Side-chain recognition between a minibinder and a Metabacillus protein

The target was an IL-1Ra-like immunoglobulin domain-containing protein from Metabacillus, possibly one domain of it: MLTLNIKDGKWLNAPDEFEISNHSLSFTSMPFTDFWQRTNYGYRTDNGHAYLFSTGEKEFSFTVKVQFSGKELYDQSGIMVFMDSENWLKASVEKGKSGEWLLGSVVTNHGYSDWAISQEEKDEDTVMWYRLTRKQNDFLTEVSRDGKSFRQIRMSHLFRASNEIQFGLYACSPKDSSFQTVFSCMKLEPSVWSEESHI

The starting design was an 88-residue minibinder: GELERALRQLEADLNSRLREYGAEVVELREIRNPFDDNPDVVTIAVFARRGDEVLEVAVAIIDRARRLAYVSFLGEPYSGNRYILKLR

Structure prediction before any mutation:
């Protein structure tokens, strides 16, 4: 039986202000934090905030509800898979230049980030659900507005994923910004991927 | 000027912190930060020598208006170590 205890997670780059309960995690991002490796810009950073769970399960699905209230361009919060600073996956809603939501993902293999984005219509609830599904070194990332109907936004391979990996929650503010984000309704369950293989 | 003084302070502070790893700063390189275009913000790539290698070990973001440097170490063994330096 797959179970998740929120308090078993560990911080990567812990923020100064956070609160962890049996049901939710909230924290405030710190300025000039991000995850990016090299691509197009040569720029490198890995100081974003992540709250990560370790697992040896090679197949599972992880679901979380994220309340996003980003204030400045590139403020972002969502989910992460992390092996080391040069090998990770992040997916988030982030703030766009005109205040729009950008739904994006970055897959970093061997120190080079691969970024995909699309414009997403913001609703008044400021909520996005994420579902991350692992199958060995392959990962399916899905989103939902209601926590019930999920759609794929990324399918990716992480070459450095081993039997044991870290996955969980992240947020950052790449510019001079700080915002609060709330993560709730976290669930770990047997993989849903077999149903998704019929797309 | 002001930036030159900030860089000297940053280098001294970084060398103090890198000493336990047997490393020493050899270059502070101003680079473009593609995610911030504020003219009061300067982004610095930090290169240090440890033994026979020179490695990019940190990124520092200097906010001249607030007189703060946001410093973040990169890669092993330094990954996950960040701090804020108050500039004089």
């Amino acid at each position: 039986m797959l179970t998740l205890n929120i308090k078993d997670g560990k911080w990567l780059n812990a923020p100064d202000e956070f609160e962890i309960s049996n049901h939710s995690l909230s924290f405030t991002s710190m300025p000039f934090t991000d995850f990016w490796q090299r691509t197009n810009y040569g720029y490198r950073t890995d100081n974003g905030h992540a709250y990560l769970f370790s697992t040896g399960e090679k197949e599972f699905s992880f679901t979380v509800k994220v309340q996003f209230s980003g204030k400045e361009l590139y403020d972002q919060s969502g989910i992460m898979v992390f092996m080391d600073s040069e090998n990770w996956l992040k997916a988030s809603v982030e703030k766009g230049k005109s205040g729009e939501w950008l739904l994006g993902s970055v897959v970093t293999n061997h120190g080079y980030s691969d970024w995909a984005i699309s414009q997403e219509e913001k609703d008044e609830d400021t909520v996005m659900w994420y579902r991350l599904t692992r199958k060995q070194n392959d990962f399916l990332t899905e989103v939902s507005r209601d926590g019930k109907s999920f759609r794929q936004i990324r399918m990716s391979h992480l070459f450095r994923a081993s039997n044991e990996i870290q996955f969980g929650l992240y947020a950052c503010s790449p510019k001079d910004s700080s915002f609060q984000t709330v993560f709730s309704c976290m669930k770990l369950e047997p993989s849903v991927w077999s149903e998704e293989s019929h797309i | 000027g002001e930036l030159e003084r900030a860089l000297r302070q940053l280098e001294a502070d970084l060398n103090s912190r890198l000493r336990e790893y047997g490393a020493e700063v050899v270059e502070l390189r101003e680079i473009r930060n593609p995610f911030d275009d504020n003219p009061d913000v300067v982004t610095i790539a930090v290169f240090a020598r440890r033994g026979d290698e020179v490695l990019e070990v940190a990124v520092a973001i200097i906010d001249r208006a607030r007189r703060l440097a946001y410093v973040s170490f990169l890669g092993e063994p330094y990954s996950g170590n960040r701090y804020i330096l108050k500039l004089r």

The site consisted largely of target loops, presenting aromatic side chains (Phe32, Trp36, Tyr41, Tyr43), a polar stretch from Arg44 to Asn47, and the charged pair Lys175 and Asp176. All structures and binding outcomes were computed, and none was tested by experiment. Each variant was made from, and compared with, the best design so far, called the incumbent. Residues belong to the binder unless identified as the target's.

(1) The first variant changed Val59 to Ile and Phe73 to Leu, both in strands. Val59 had grazed target Tyr43, Arg44 and Thr45, and Phe73 had grazed target Asp46. The complex was predicted to be about as tight as the incumbent's, and the starting design was retained. Ile59 packed against target Tyr43 and Leu73 remained peripheral, while Phe35 lost contact with target Trp36. These conservative hydrophobic replacements appeared to be tolerated.

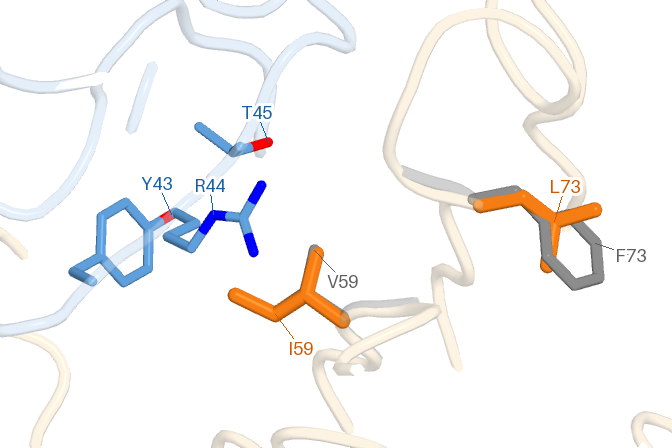
Val59 to Ile and Phe73 to Leu near target Tyr43, Arg44 and Thr45, with old side chains gray, new ones orange and target residues blue. Each close-up shows one of several predicted models, with close polar atoms joined by dashes; only those that persist from model to model count as bonds in the text.

(2) Val41, a strand residue resting on target Phe32, went to Ala, again with Phe73 to Leu. All told, predicted binding was weaker, and the variant was dropped. Ala41 made no lasting target contact, and Asp36 left target Lys175. Since Leu73 had been tolerated before, the shortened side chain at 41 was the likelier cause.

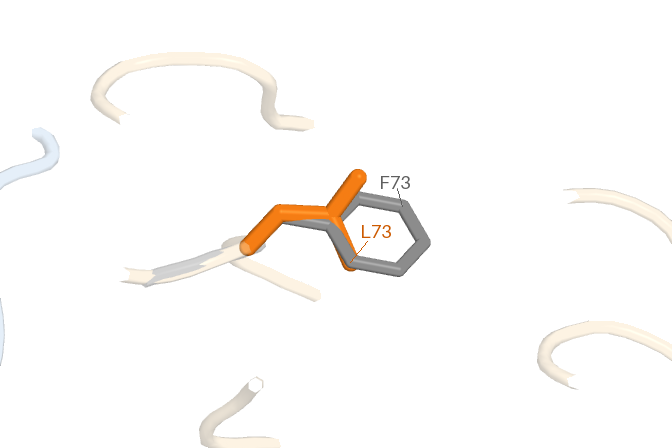
Phe73 to Leu, with no target residue near enough to draw.

(3) Asp36, in a loop against target Lys175, went to Gln, and the lightly engaged Val59 went to Glu. Modelled binding fell, and neither was kept. Yet Gln36 touched target Phe32 and Lys175 and hydrogen-bonded to the backbone of target Pro174, while Glu59 hydrogen-bonded to target Tyr43 and Thr45. Those bonds may not have repaid the cost of stripping water from a carboxylate at 59, or of losing the charge at 36.

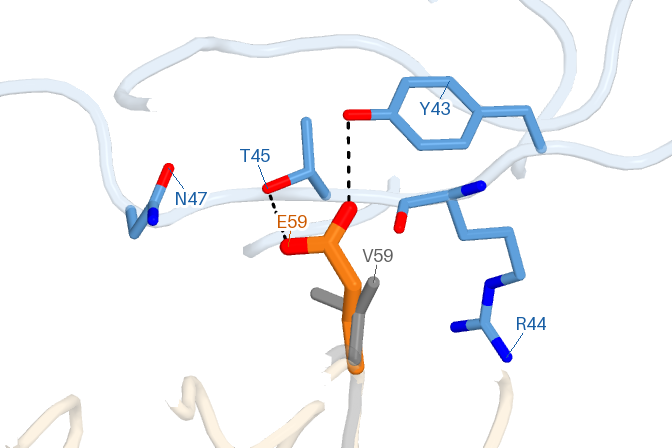
Val59 to Glu near target Tyr43, Arg44, Thr45 and Asn47.

(4) Two strand positions changed, Ile61 to Leu and Ser72 to Tyr. Ile61 had packed on target Phe32, and Ser72 had hydrogen-bonded to target Asn47. Had these been adopted, the target would be expected to be held far more weakly, so the incumbent stood. Leu61 kept its packing, whereas Tyr72 lay against target Asn47 without the hydrogen bond. The ring may have been too bulky, though altered branching at 61 could also have contributed.

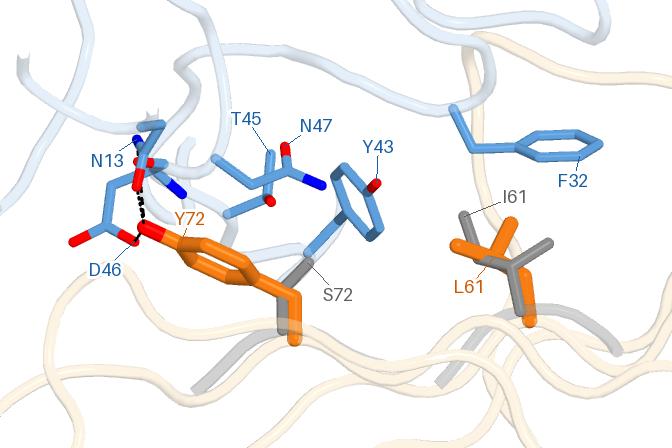
Ser72 to Tyr and Ile61 to Leu among target Asn13, Phe32, Tyr43, Thr45, Asp46 and Asn47.

(5) Glu11, a helix residue with no stable target contact, went to Ala, and Val41, on target Phe32, went to Asn. The complex was predicted to be tighter, and this variant became the incumbent. Ala11 stayed clear of the target, Asn41 only brushed target Phe32, and Asp36 lost its packing on target Lys175. The contacts did not explain the gain, but they suggested that close packing at 41 was dispensable.

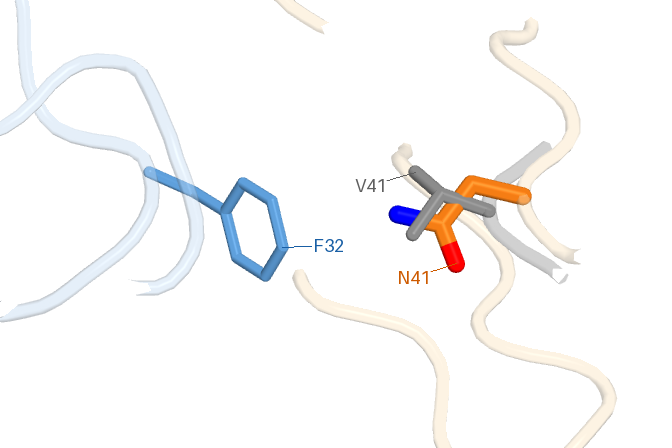
Val41 to Asn beside target Phe32.

(6) Asp36, now only grazing target Phe32 and Lys175, went to Glu. Leu74, a loop residue lying on target Arg44 and Thr45, also went to Glu. Overall, computed binding was far weaker, and the pair was discarded. Glu36 remained marginal. Glu74 formed a salt bridge with target Arg44 but approached target Asp46, so repulsion and lost hydrophobic packing plausibly outweighed the ion pair.

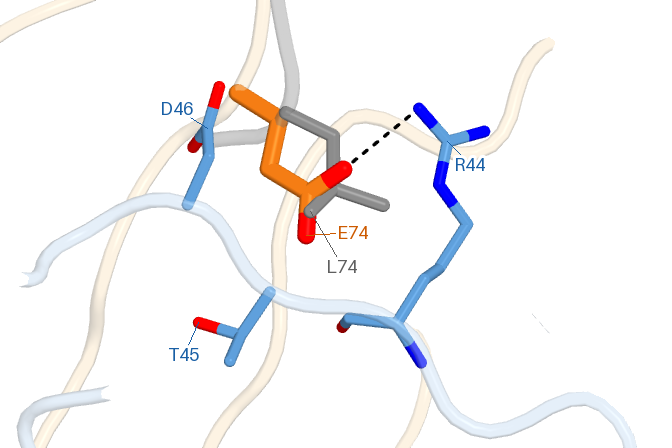
Leu74 to Glu near target Arg44, Thr45 and Asp46.

(7) Gly80, a loop residue without lasting target contact, went to Gln, and Arg82, on a strand against target Met30, went to Tyr. Binding rose in the model, and both replacements entered the incumbent. Gln80 hydrogen-bonded to the backbone of target Asn13 and Ala14. Tyr82 packed on target Met30, Thr33 and Asn47 and hydrogen-bonded to the backbone of target Pro31. Elsewhere, Asp36 gained a salt bridge to target Lys175. Both new side chains probably helped by satisfying exposed backbone groups, though their shares could not be separated.

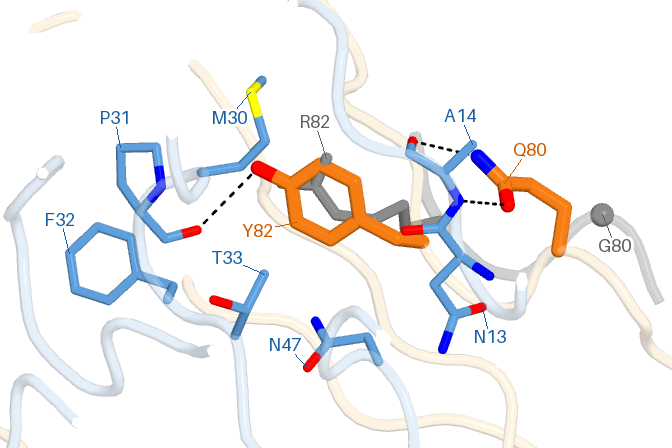
Arg82 to Tyr and Gly80 to Gln with target Asn13, Ala14, Met30, Pro31, Phe32, Thr33 and Asn47.

(8) Asn33, in a loop against target Tyr43, went to Leu, and Gln80, bonded to target Asn13 and Ala14, went to Arg. With these in place the target was expected to be held more weakly, and they were set aside. Leu33 still met target Tyr43, but Arg80 found no steady partner. Pro34 and Phe35 also lost aromatic contacts, so either loop might have been responsible.

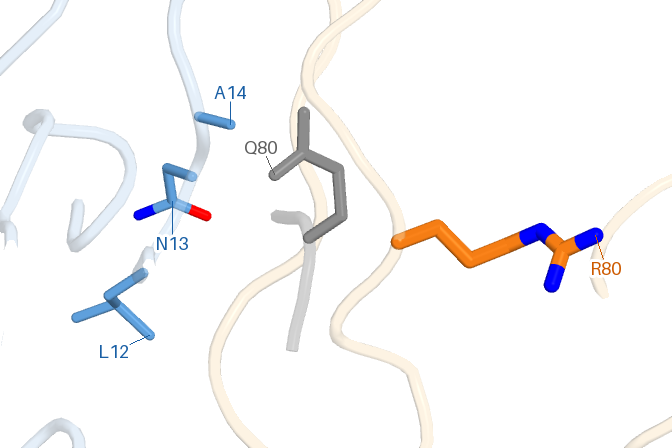
Gln80 to Arg near target Leu12, Asn13 and Ala14.

(9) Asp36, paired with target Lys175, went to Leu, and Ile61, on target Phe32, went to Phe. The predicted complex was far looser, leaving the incumbent in place. Both new side chains packed on target Phe32, but the salt bridge vanished, as did the hydrogen bonds from Ser72 to the target backbone. Extra hydrophobic bulk seemed a poor exchange for these polar interactions.

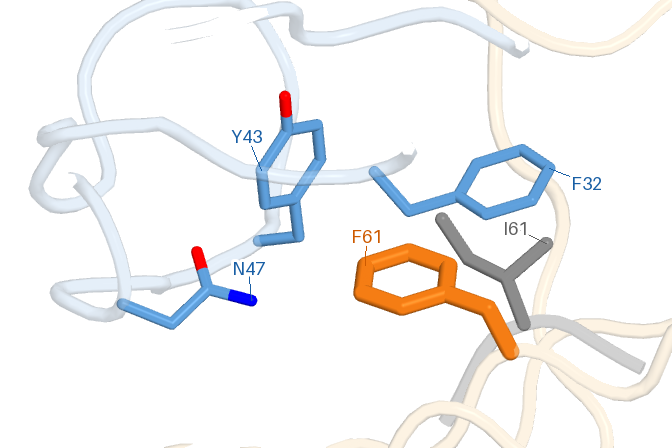
Ile61 to Phe near target Phe32, Tyr43 and Asn47.

(10) Asn81, a loop residue hydrogen-bonded to target Asn13 and Asp46, went to Asp. Tyr82, spanning target Met30, Thr33 and Asn47, reverted to Arg. On balance, modelled binding was weaker, and neither was retained. Asp81 disengaged, perhaps repelled by target Asp46. Arg82 reached the backbone of target Ala14 but did not reproduce the ring's packing.

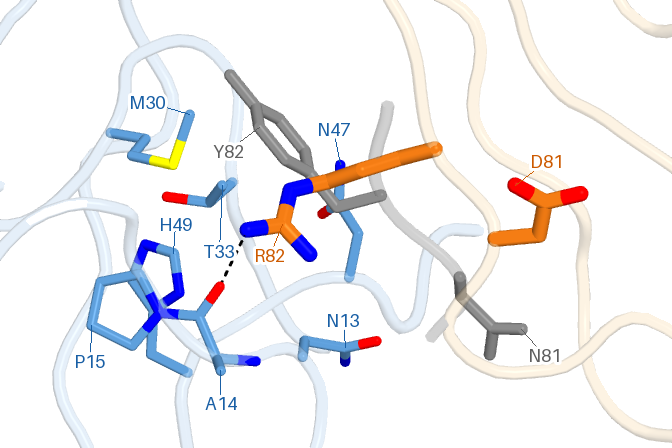
Tyr82 to Arg and Asn81 to Asp near target Asn13, Ala14, Pro15, Met30, Thr33, Asn47 and His49.

(11) Ser72, bonded to the backbone of target Asp46 and Asn47, went to Gln, as did Leu74, which covered target Arg44 and Thr45. Predicted binding dropped steeply, and the incumbent remained. Gln72 kept those bonds and added one to target Thr45. Gln74 bonded to the backbone of target Arg44 but no longer covered target Thr45. Together with variant 6, this suggested that position 74 needed a hydrophobic side chain, although crowding at 72 was also possible.

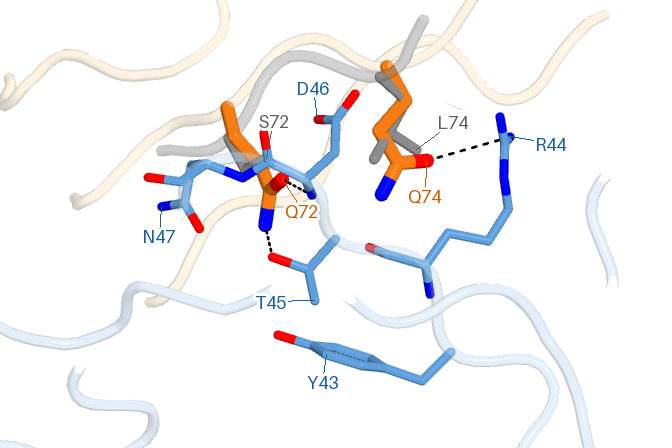
Ser72 to Gln and Leu74 to Gln along target Tyr43, Arg44, Thr45, Asp46 and Asn47.

(12) Asp37, a loop residue salt-bridged to target Lys175, went to Met, and Ser72, against target Asp46 and Asn47, went to Asn. If these were adopted, the target would be expected to be held about equally tightly, so the incumbent was unchanged. Met37 scarcely reached the lysine, while Asn72 hydrogen-bonded to target Thr45 and Asp46. A compact polar group apparently fitted at 72, and the ion pair at 37 was either minor or compensated.

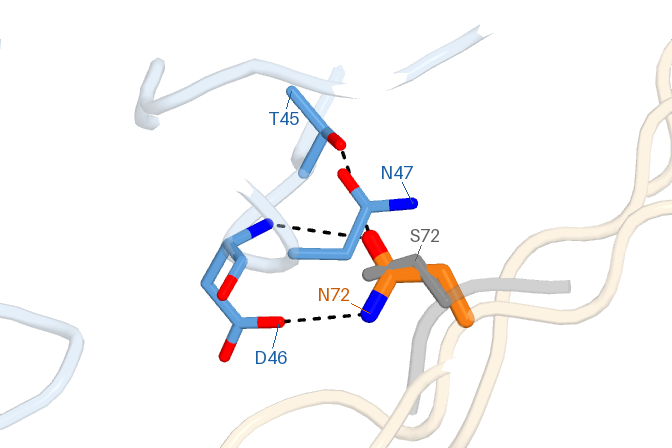
Ser72 to Asn beside target Thr45, Asp46 and Asn47.

(13) Phe35, a loop residue nestled among target Trp36, Tyr41, Tyr43 and Tyr74, went to Asp. Tyr82, on target Met30, Thr33 and Asn47, went to Leu. The complex was computed to be far weaker, and both were rejected. Of the aromatic partners, Asp35 kept only target Tyr74, and it lay near the like charge of target Asp34. Leu82 touched only target Met30. Each ring had probably supplied a broad surface that its replacement could not.

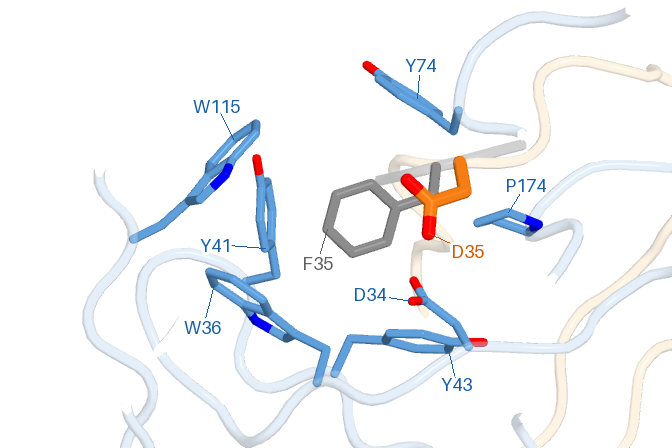
Phe35 to Asp among target Asp34, Trp36, Tyr41, Tyr43, Tyr74, Trp115 and Pro174.

(14) Asp36, paired with target Lys175, went to Glu, and Asp63, a strand residue near target Asp176, went to Ser. Taken together, these strengthened predicted binding, and the variant became the incumbent. Glu36 preserved the salt bridge, Ser63 made no steady target contact, and Arg32 and Pro34 gained packing on target Tyr41 and Asn40, respectively. Relief of repulsion at 63 was a plausible cause, though untested alone. The result also pointed to Glu74 as the liability in variant 6.

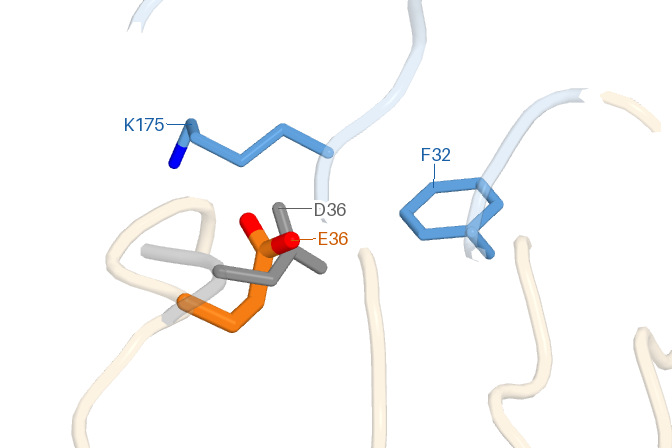
Asp36 to Glu near target Phe32 and Lys175.

(15) Val59, now packed on target Thr45, went to Asn, and Gln80, bonded to target Asn13 and Ala14, went to Leu. Binding declined in the model, and neither was carried forward. Asn59 hydrogen-bonded to the backbone of target Arg44, but Leu80 disengaged, and neighbouring Ser79 and Asn81 lost their bonds to target Asn13. As in variant 8, the glutamine may have been needed to anchor this loop. As in variant 3, a polar residue at 59 may also have been costly.

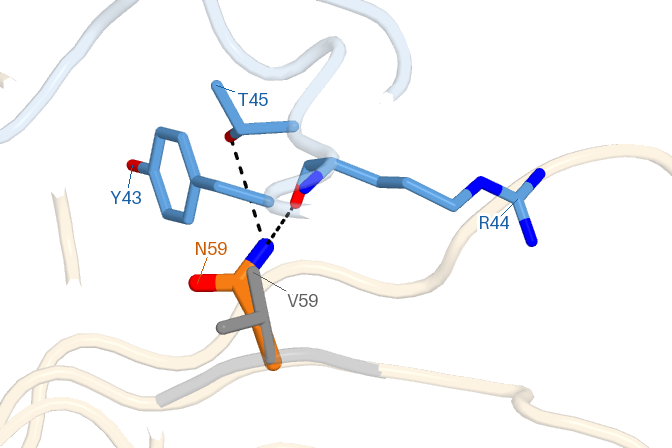
Val59 to Asn near target Tyr43, Arg44 and Thr45.

The best design overall was variant 14, with a confidently modelled interface and predicted binding far stronger than at the start. It carried Glu11 to Ala, Asp36 to Glu, Val41 to Asn, Asp63 to Ser, Gly80 to Gln and Arg82 to Tyr.

Its sequence was: GELERALRQLAADLNSRLREYGAEVVELREIRNPFEDNPDNVTIAVFARRGDEVLEVAVAIISRARRLAYVSFLGEPYSQNYYILKLR

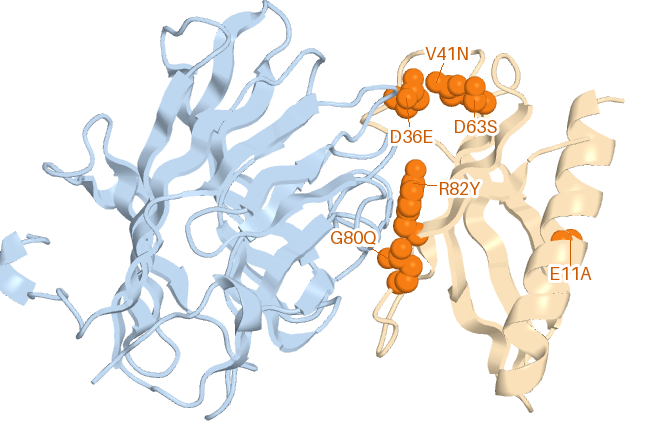
The final complex, with the target pale blue, the binder pale orange and side chains that differ from the start as orange spheres.

Because replacements came in pairs, preferences at single positions remained inferences. The predictions favored aromatic rings at two positions: Phe35 in the target's aromatic cluster, and Tyr82 across target Met30, Thr33 and Asn47. They favored aliphatic side chains in between, with Val or Ile at 59, Ile61 on target Phe32, and Leu74 over target Arg44 and Thr45. The target's exposed backbone was best met by neutral polar groups, namely Ser or Asn at 72, Gln80 and Asn81. An acid at 36 suited target Lys175, while salt bridges from Glu56 to target Arg44 and Arg66 to target Asp176 were present at both start and finish.

The predictions disfavored acids near the target's aspartates (positions 35, 63, 74 and 81), bulky residues at 72, and polar residues at 59 or 74, even when these brought new hydrogen bonds.